# Substitutions in a minibinder against a DUF2620 family protein

The starting design was a 77-residue minibinder modeled against a DUF2620 family protein from Faecalibaculum rodentium.

Target: MSFVAYQENENAALIEQYGNGQVEVKVMGDLQAAMALKNGEADYYFGSCQTGAGGALSMAIALNGMSKCIPVAMVGKVLDDAEIAQAIAEGKTAFGFVPESAASVIPVIMNELLK

Starting binder: SRRRSRTGSTRLYIVVGPNGVPAAVYRIRNKSPDEIFRAVYRMFREVAEDGEEDEEALDRAVYLFYEELIVVLRRAA

Computed backbone of the complex, before any changes:
Amino acid sequence: MSFVAYQENENAALIEQYGNGQVEVKVMGDLQAAMALKNGEADYYFGSCQTGAGGALSMAIALNGMSKCIPVAMVGKVLDDAEIAQAIAEGKTAFGFVPESAASVIPVIMNELLK
Amino acid sequence: SRRRSRTGSTRLYIVVGPNGVPAAVYRIRNKSPDEIFRAVYRMFREVAEDGEEDEEALDRAVYLFYEELIVVLRRAA
């Protein structure tokens, strides 16, 4: 459904762009990705969806718990750099966002993860 | 250590999702909100891990997924 775009390939490209040659990125469905995170096969998960949370994070929350997951950009609420840094320091590993915010939040997250 | 030792440098393994919109969205467009919510709840109960009783996480996941489906249905109309 092209009018309901989740941008998974564009998001993967942004992550690679800001990965400093230190990342391996794979695109997956939400259940498969949530399991990869749970099993330790992936270190981090990024997802976008129309709400910034439900399509992106609901499987990750169900399988990994709320404490690992954070919507960093929803309609009407976008975390600032300090809030994103704090979330990562607290152990968040799954990040959800609306597609419109991918270009602003992905670089911030990647910079923090690669410190 | 398999994540960290391939070339003597640390690599991050990142997964990106979701890929695509659930095709089931079109199969539920004539259902009431209550029917949709119950179907979502049943789906998440089936994926929930046995032996771990994190009802708060399950309830949150169900609510968030339901909200996404409602938004997608409205935009598809």

Binder residues 12–17 formed a strand that paired with target strands on either side, around E24–K26 and Y44–F46. Binder I14 sat in a hydrophobic pocket lined by target I15, V23, Y44, F46 and M110. Two binder helices covered target residues 49–66. All structures were computed, and every binding outcome is a prediction from those models, not a measurement.

## The strand entrance and helical face

Round 1 tested R3P+R11L+R75K. R3 had grazed target D43, R11 had hydrogen-bonded to the target backbone at G21 and V23, and R75 to target Q50. When these were modeled, the complex was greatly destabilized. The binder shifted, and P3 and L11 found no lasting partners, while K75 retained Q50. Losing the arginine's hydrogen bonds at position 11 may have loosened the strand entrance.

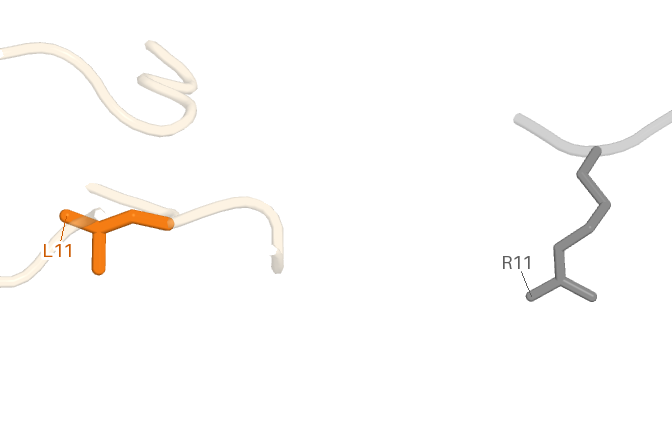
R11L with the old binder overlaid on the new pose, old side chain gray and new orange; no target residue (blue in close-ups) is near enough to appear. Dashes in these pictures mark polar contacts in a single prediction; some don't hold up in repeat predictions, and the text doesn't count them.

Round 2 tested Y26N+A61L. Y26 had no persistent target contact, whereas A61 nestled against target S58, I61 and A62. Following these substitutions, predicted binding was far worse than for the starting design. No reliable pose emerged, possibly because leucine overfilled the space between the helices.

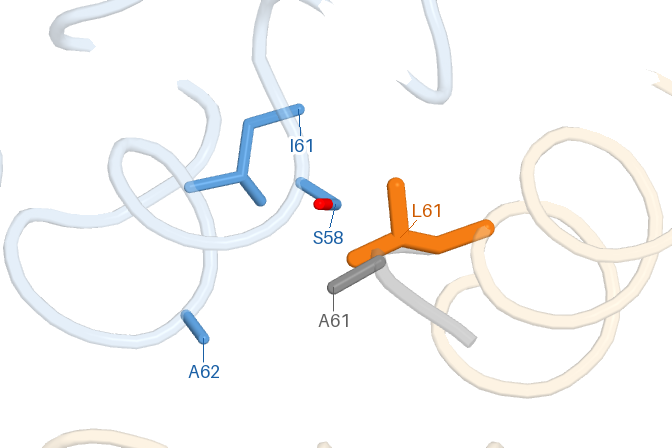
A61L beside target S58, I61 and A62.

Round 3 tested F65Q+E68L. F65 had rested on target S58, and E68 had hydrogen-bonded to the target's Q50–T51 loop. Versus the running best, still the starting design, predicted binding was much weaker. The placement was uncertain. Leucine cannot accept hydrogen bonds as glutamate does, although losing the aromatic ring could also have mattered.

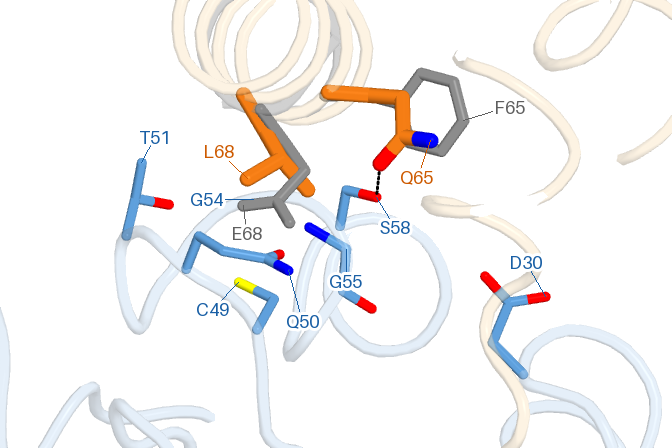
E68L and F65Q near target Q50, T51 and S58.

## The central strand and its surroundings

Round 4 tested V16S+G17K+F65Y. V16 had touched target E8, A12 and V27, G17 had paired with the target F46 backbone, and F65 had lain against target S58. With these substitutions, the binder was expected to bind more avidly, and it became the running best. S16 hydrogen-bonded to target Y45, K17 formed a salt bridge with target E8, and Y65 added a backbone hydrogen bond to S58. The strand had slid by one residue, putting Y13 in the hydrophobic pocket. The new polar contacts may have helped, but no substitution could be credited alone.

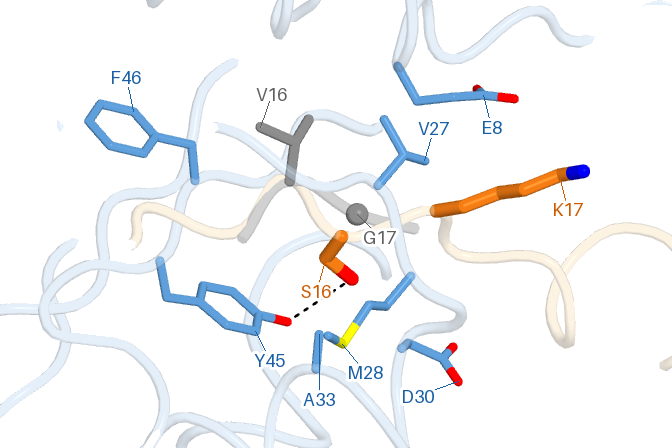
V16S and G17K among target E8, M28, D30, Y45 and F46.

Round 5 tested T10Q+Y65S. T10 had contacted target V23 and E24, and Y65 target S58. When the pair was modeled, the complex was strongly destabilized. Both new residues only brushed the target, and binder A61 also lost its hydrogen bond to S58. Serine was probably too small to replace the ring.

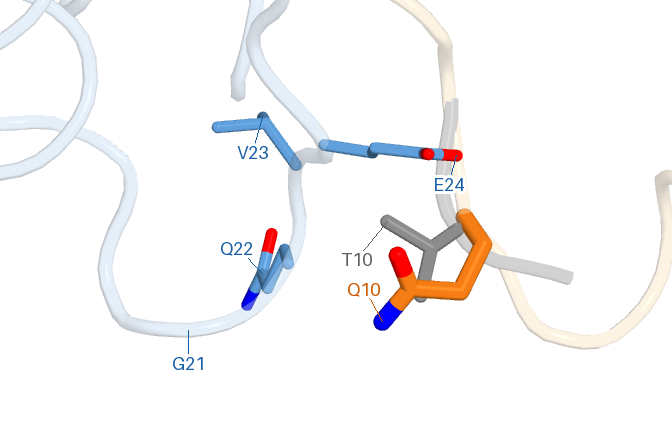
T10Q near target G21–E24.

Round 6 tested I14V+S16E. I14 had rested on target M28, A33 and A42, and S16 had bonded to target Y45. Following these changes, predicted binding fell far below the running best. The pose moved, bringing V14 to target I15 and E16 to target E8. Reduced hydrophobic bulk and neighboring negative charges were both plausible causes.

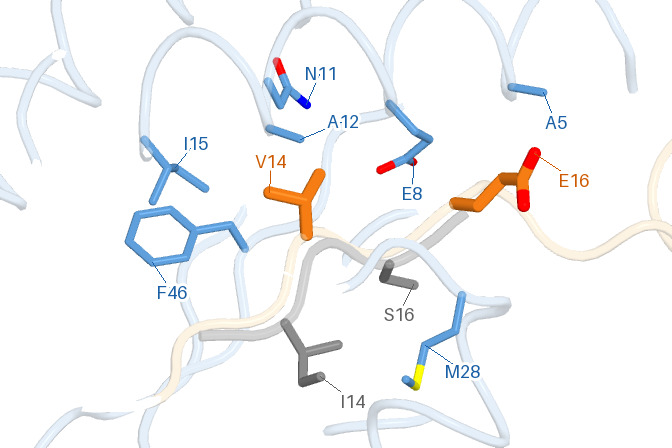
I14V and S16E near target E8, A12, I15 and F46.

Round 7 tested Y13T+E53Q. Y13 had filled the pocket, while E53 had no stable target partner. Versus the running best, the variant was predicted to bind about equally well, and it was not kept. T13 lay against target K26 and A42 and paired with the D43–Y44 backbone, and Q53 remained unengaged. The strand appeared to regain its original alignment, perhaps offsetting the lost ring.

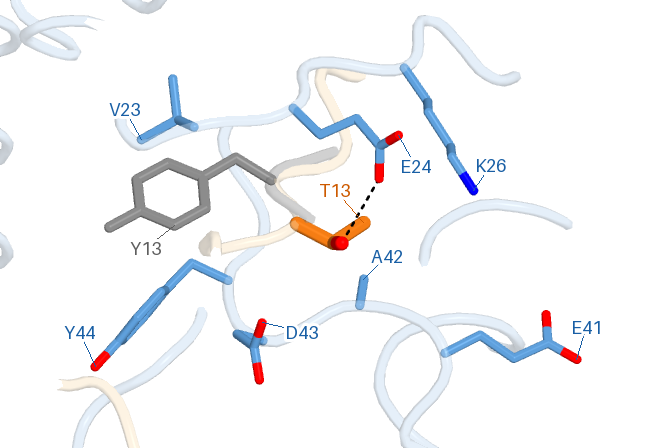
Y13T beside target K26, A42, D43 and Y44.

Round 8 tested V15S+Y26F. V15 had touched target E8, N11, A12 and V27, while Y26 made no regular contact. With this pair, the binder was expected to bind less avidly. S15 preserved the backbone pairing but packed only against A12, and F26 stayed uninvolved, suggesting that valine's nonpolar bulk had been useful.

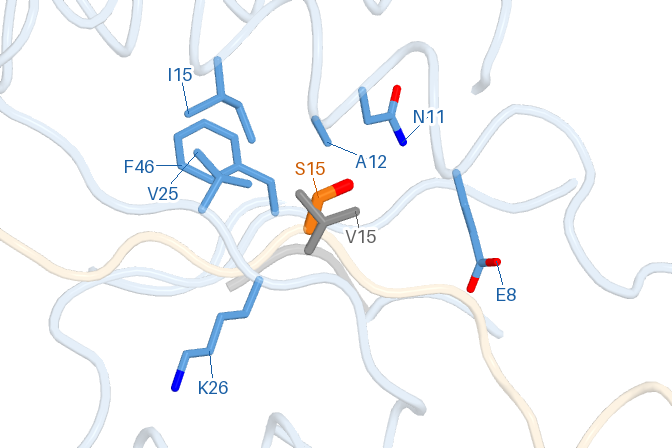
S15 from V15S near target E8, N11 and A12.

## The strand and helices together

Round 9 tested I14G+R60L+Y65W. I14 had contacted target M28, A33 and A42, R60 target M66, and Y65 target S58. When these were modeled, the complex was severely destabilized. No dependable pose was found. Glycine removes packing and favors strands poorly, but either helical change might have contributed.

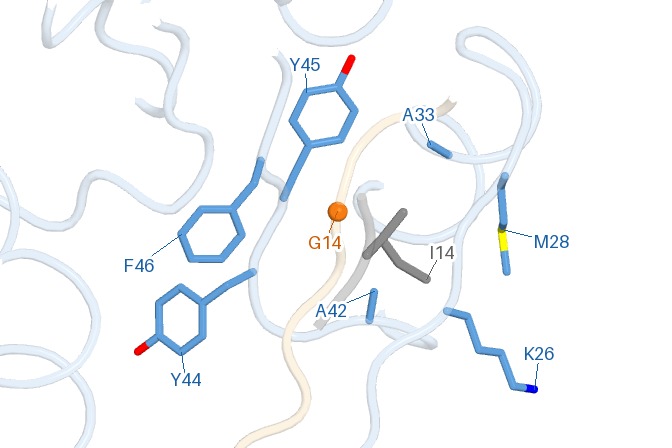
I14G overlaid on the earlier pose, near target M28, A33 and A42.

Round 10 tested R60F+A61N. R60 had leaned on target M66, and A61 on target S58, I61 and A62. Following these substitutions, predicted binding was far worse than for the running best. The model could not place the binder with confidence. As in round 2, enlarging binder residue 61 may have crowded the helices.

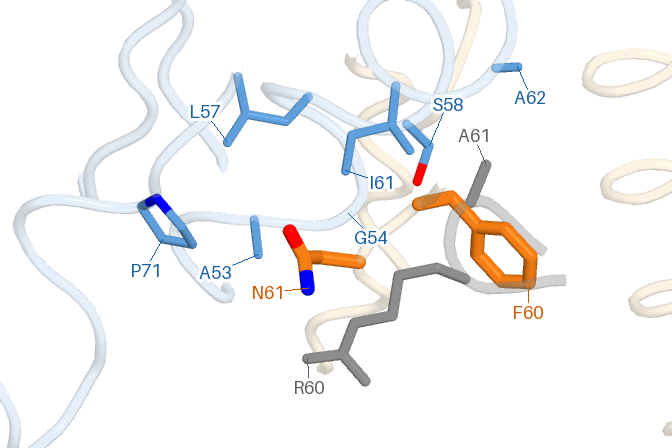
A61N and R60F overlaid on the earlier pose, near target S58, I61 and A62.

Round 11 tested S16D+F44D+R75M. S16 had bonded to target Y45, F44 had covered target S58, M59 and A62, and R75 had bonded to target Q50. Versus the running best, predicted binding was much poorer. The pose was unresolved. Placing charge on a largely nonpolar patch at position 44 was one possible cause, along with lost hydrogen bonds.

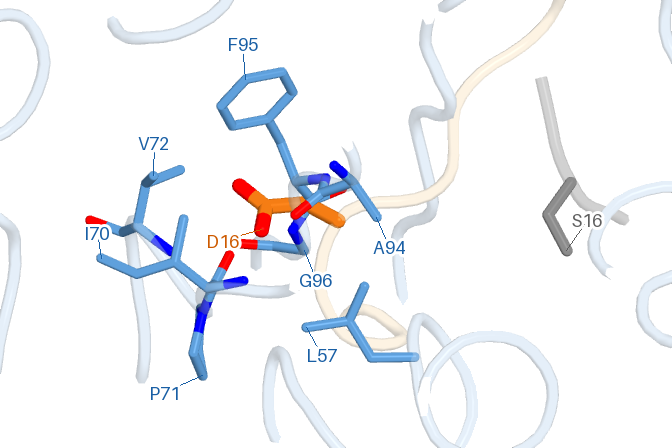
S16D overlaid on the earlier pose, with target L57, I70, P71 and F95.

Round 12 tested V15R+R29L. V15 had packed around target A12 and V27, while R29 had no consistent contact. With these changes, the binder was expected to bind far less avidly. It adopted a different pose, with R15 forming a salt bridge to target E8 and L29 unengaged. Arginine was probably too long and polar for valine's site.

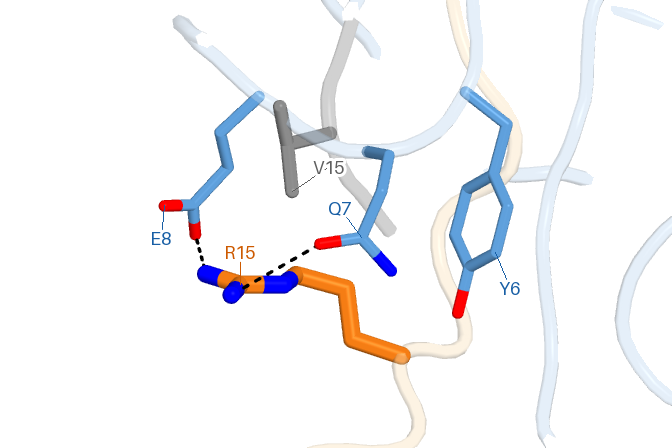
V15R with the old binder overlaid on the new pose, near target Y6, Q7 and E8.

## The strand and flanking loops

Round 13 tested Y13T+S16V. Y13 had occupied the pocket, and S16 had bonded to target Y45. When the pair was modeled, the complex was stabilized, and this variant became the running best. The original strand alignment returned, with T13 against target K26 and A42, I14 in the pocket and V16 against target E8 and A12. Since Y13T had brought no gain alongside E53Q, valine's packing in this alignment probably contributed.

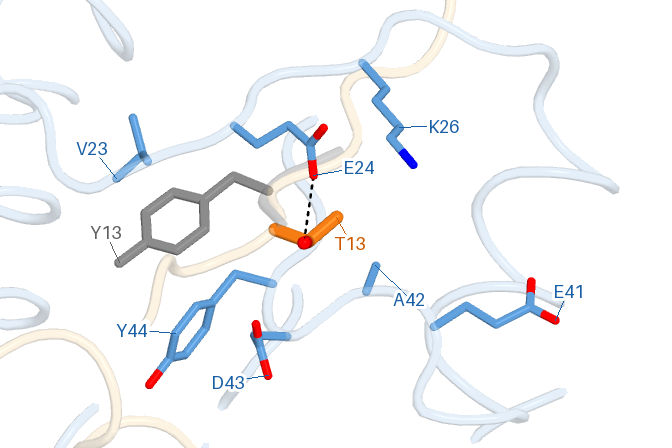
Y13T among target E24, K26, A42, D43 and Y44.

Round 14 tested R3P+D50G. R3 had only skimmed target K115, and D50 had no lasting contact. Following these substitutions, predicted binding roughly matched the running best, which was retained. Neither new residue engaged the target, consistent with both positions being peripheral.

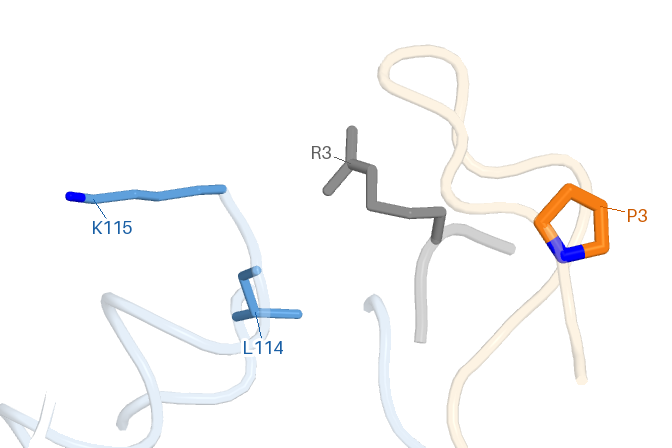
R3P near target L114 and K115.

Round 15 tested R11L+N19K. R11 had rested on target Q22, while N19 had touched target Q7 and hydrogen-bonded to target E8 and S48. Versus the running best, predicted binding was weaker. The binder shifted, leaving L11 with glancing contacts, K19 with no steady ones, and L12 unpaired from Q22. The strand may have lost support at both ends.

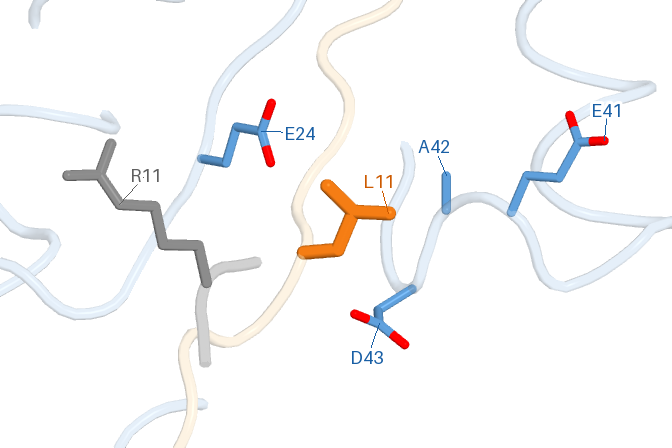
R11L with the old binder overlaid on the new pose, near target E24 and E41–D43.

Round 16 tested P18I+E68D. P18 had touched target G29, and E68 had hydrogen-bonded to target Q50, T51 and G55. With this pair, the binder was expected to bind much less avidly. No trustworthy pose resulted. Aspartate may have been too short to reach the loop, or replacing proline may have disturbed the turn.

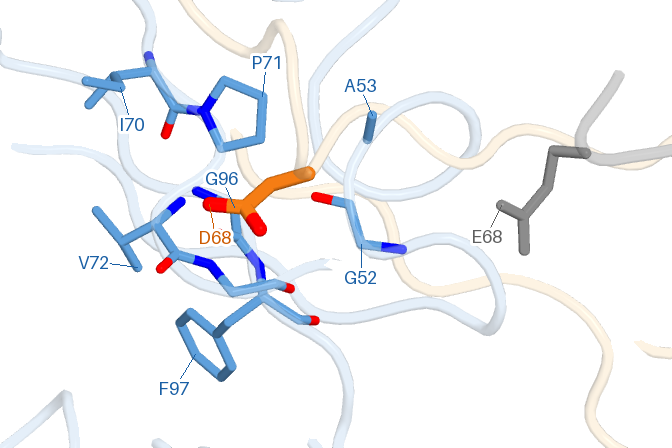
E68D overlaid on the earlier pose, near target G52, A53, P71 and V72.

## What the target favored

The best design overall came from round 13. It carried Y13T+G17K+F65Y relative to the start, and was predicted to bind better, with a confidently modeled interface.

Final binder: SRRRSRTGSTRLTIVVKPNGVPAAVYRIRNKSPDEIFRAVYRMFREVAEDGEEDEEALDRAVYLYYEELIVVLRRAA

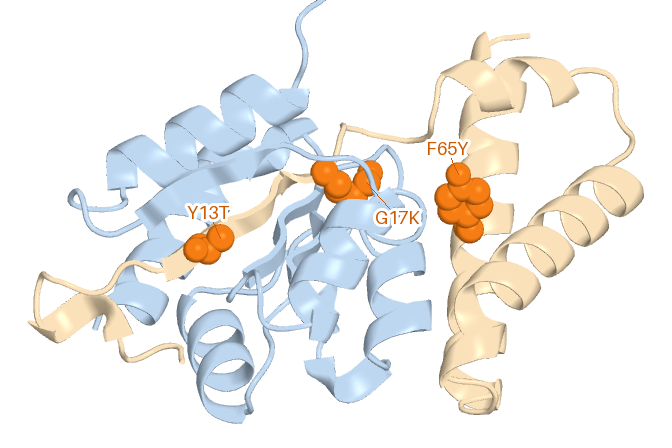
The final complex, with the target pale blue, the binder pale orange and side chains differing from the start as orange spheres.

The predictions favored a binder strand paired along both edges, with beta-branched side chains at positions 13–16. Binder I14 filled the hydrophobic pocket, V15 covered target M28 and A33, and V16 met target A12. Binder K17 formed a salt bridge with target D30 in this alignment, while R11 and N19 supported the strand's ends.

On the helical face, the models favored hydrophobic F44 over target M59, a small alanine at binder position 61, phenylalanine or tyrosine at 65, and a full-length glutamate at 68 to reach the target's Q50–G55 loop.

Because substitutions came in groups, individual effects remained inferences. The predictions nonetheless argued against leucine at binder position 11, shrinking residue 14, serine or arginine at 15, acids at 16 or 44, enlarging A61, glutamine, serine or tryptophan at 65, and replacing E68.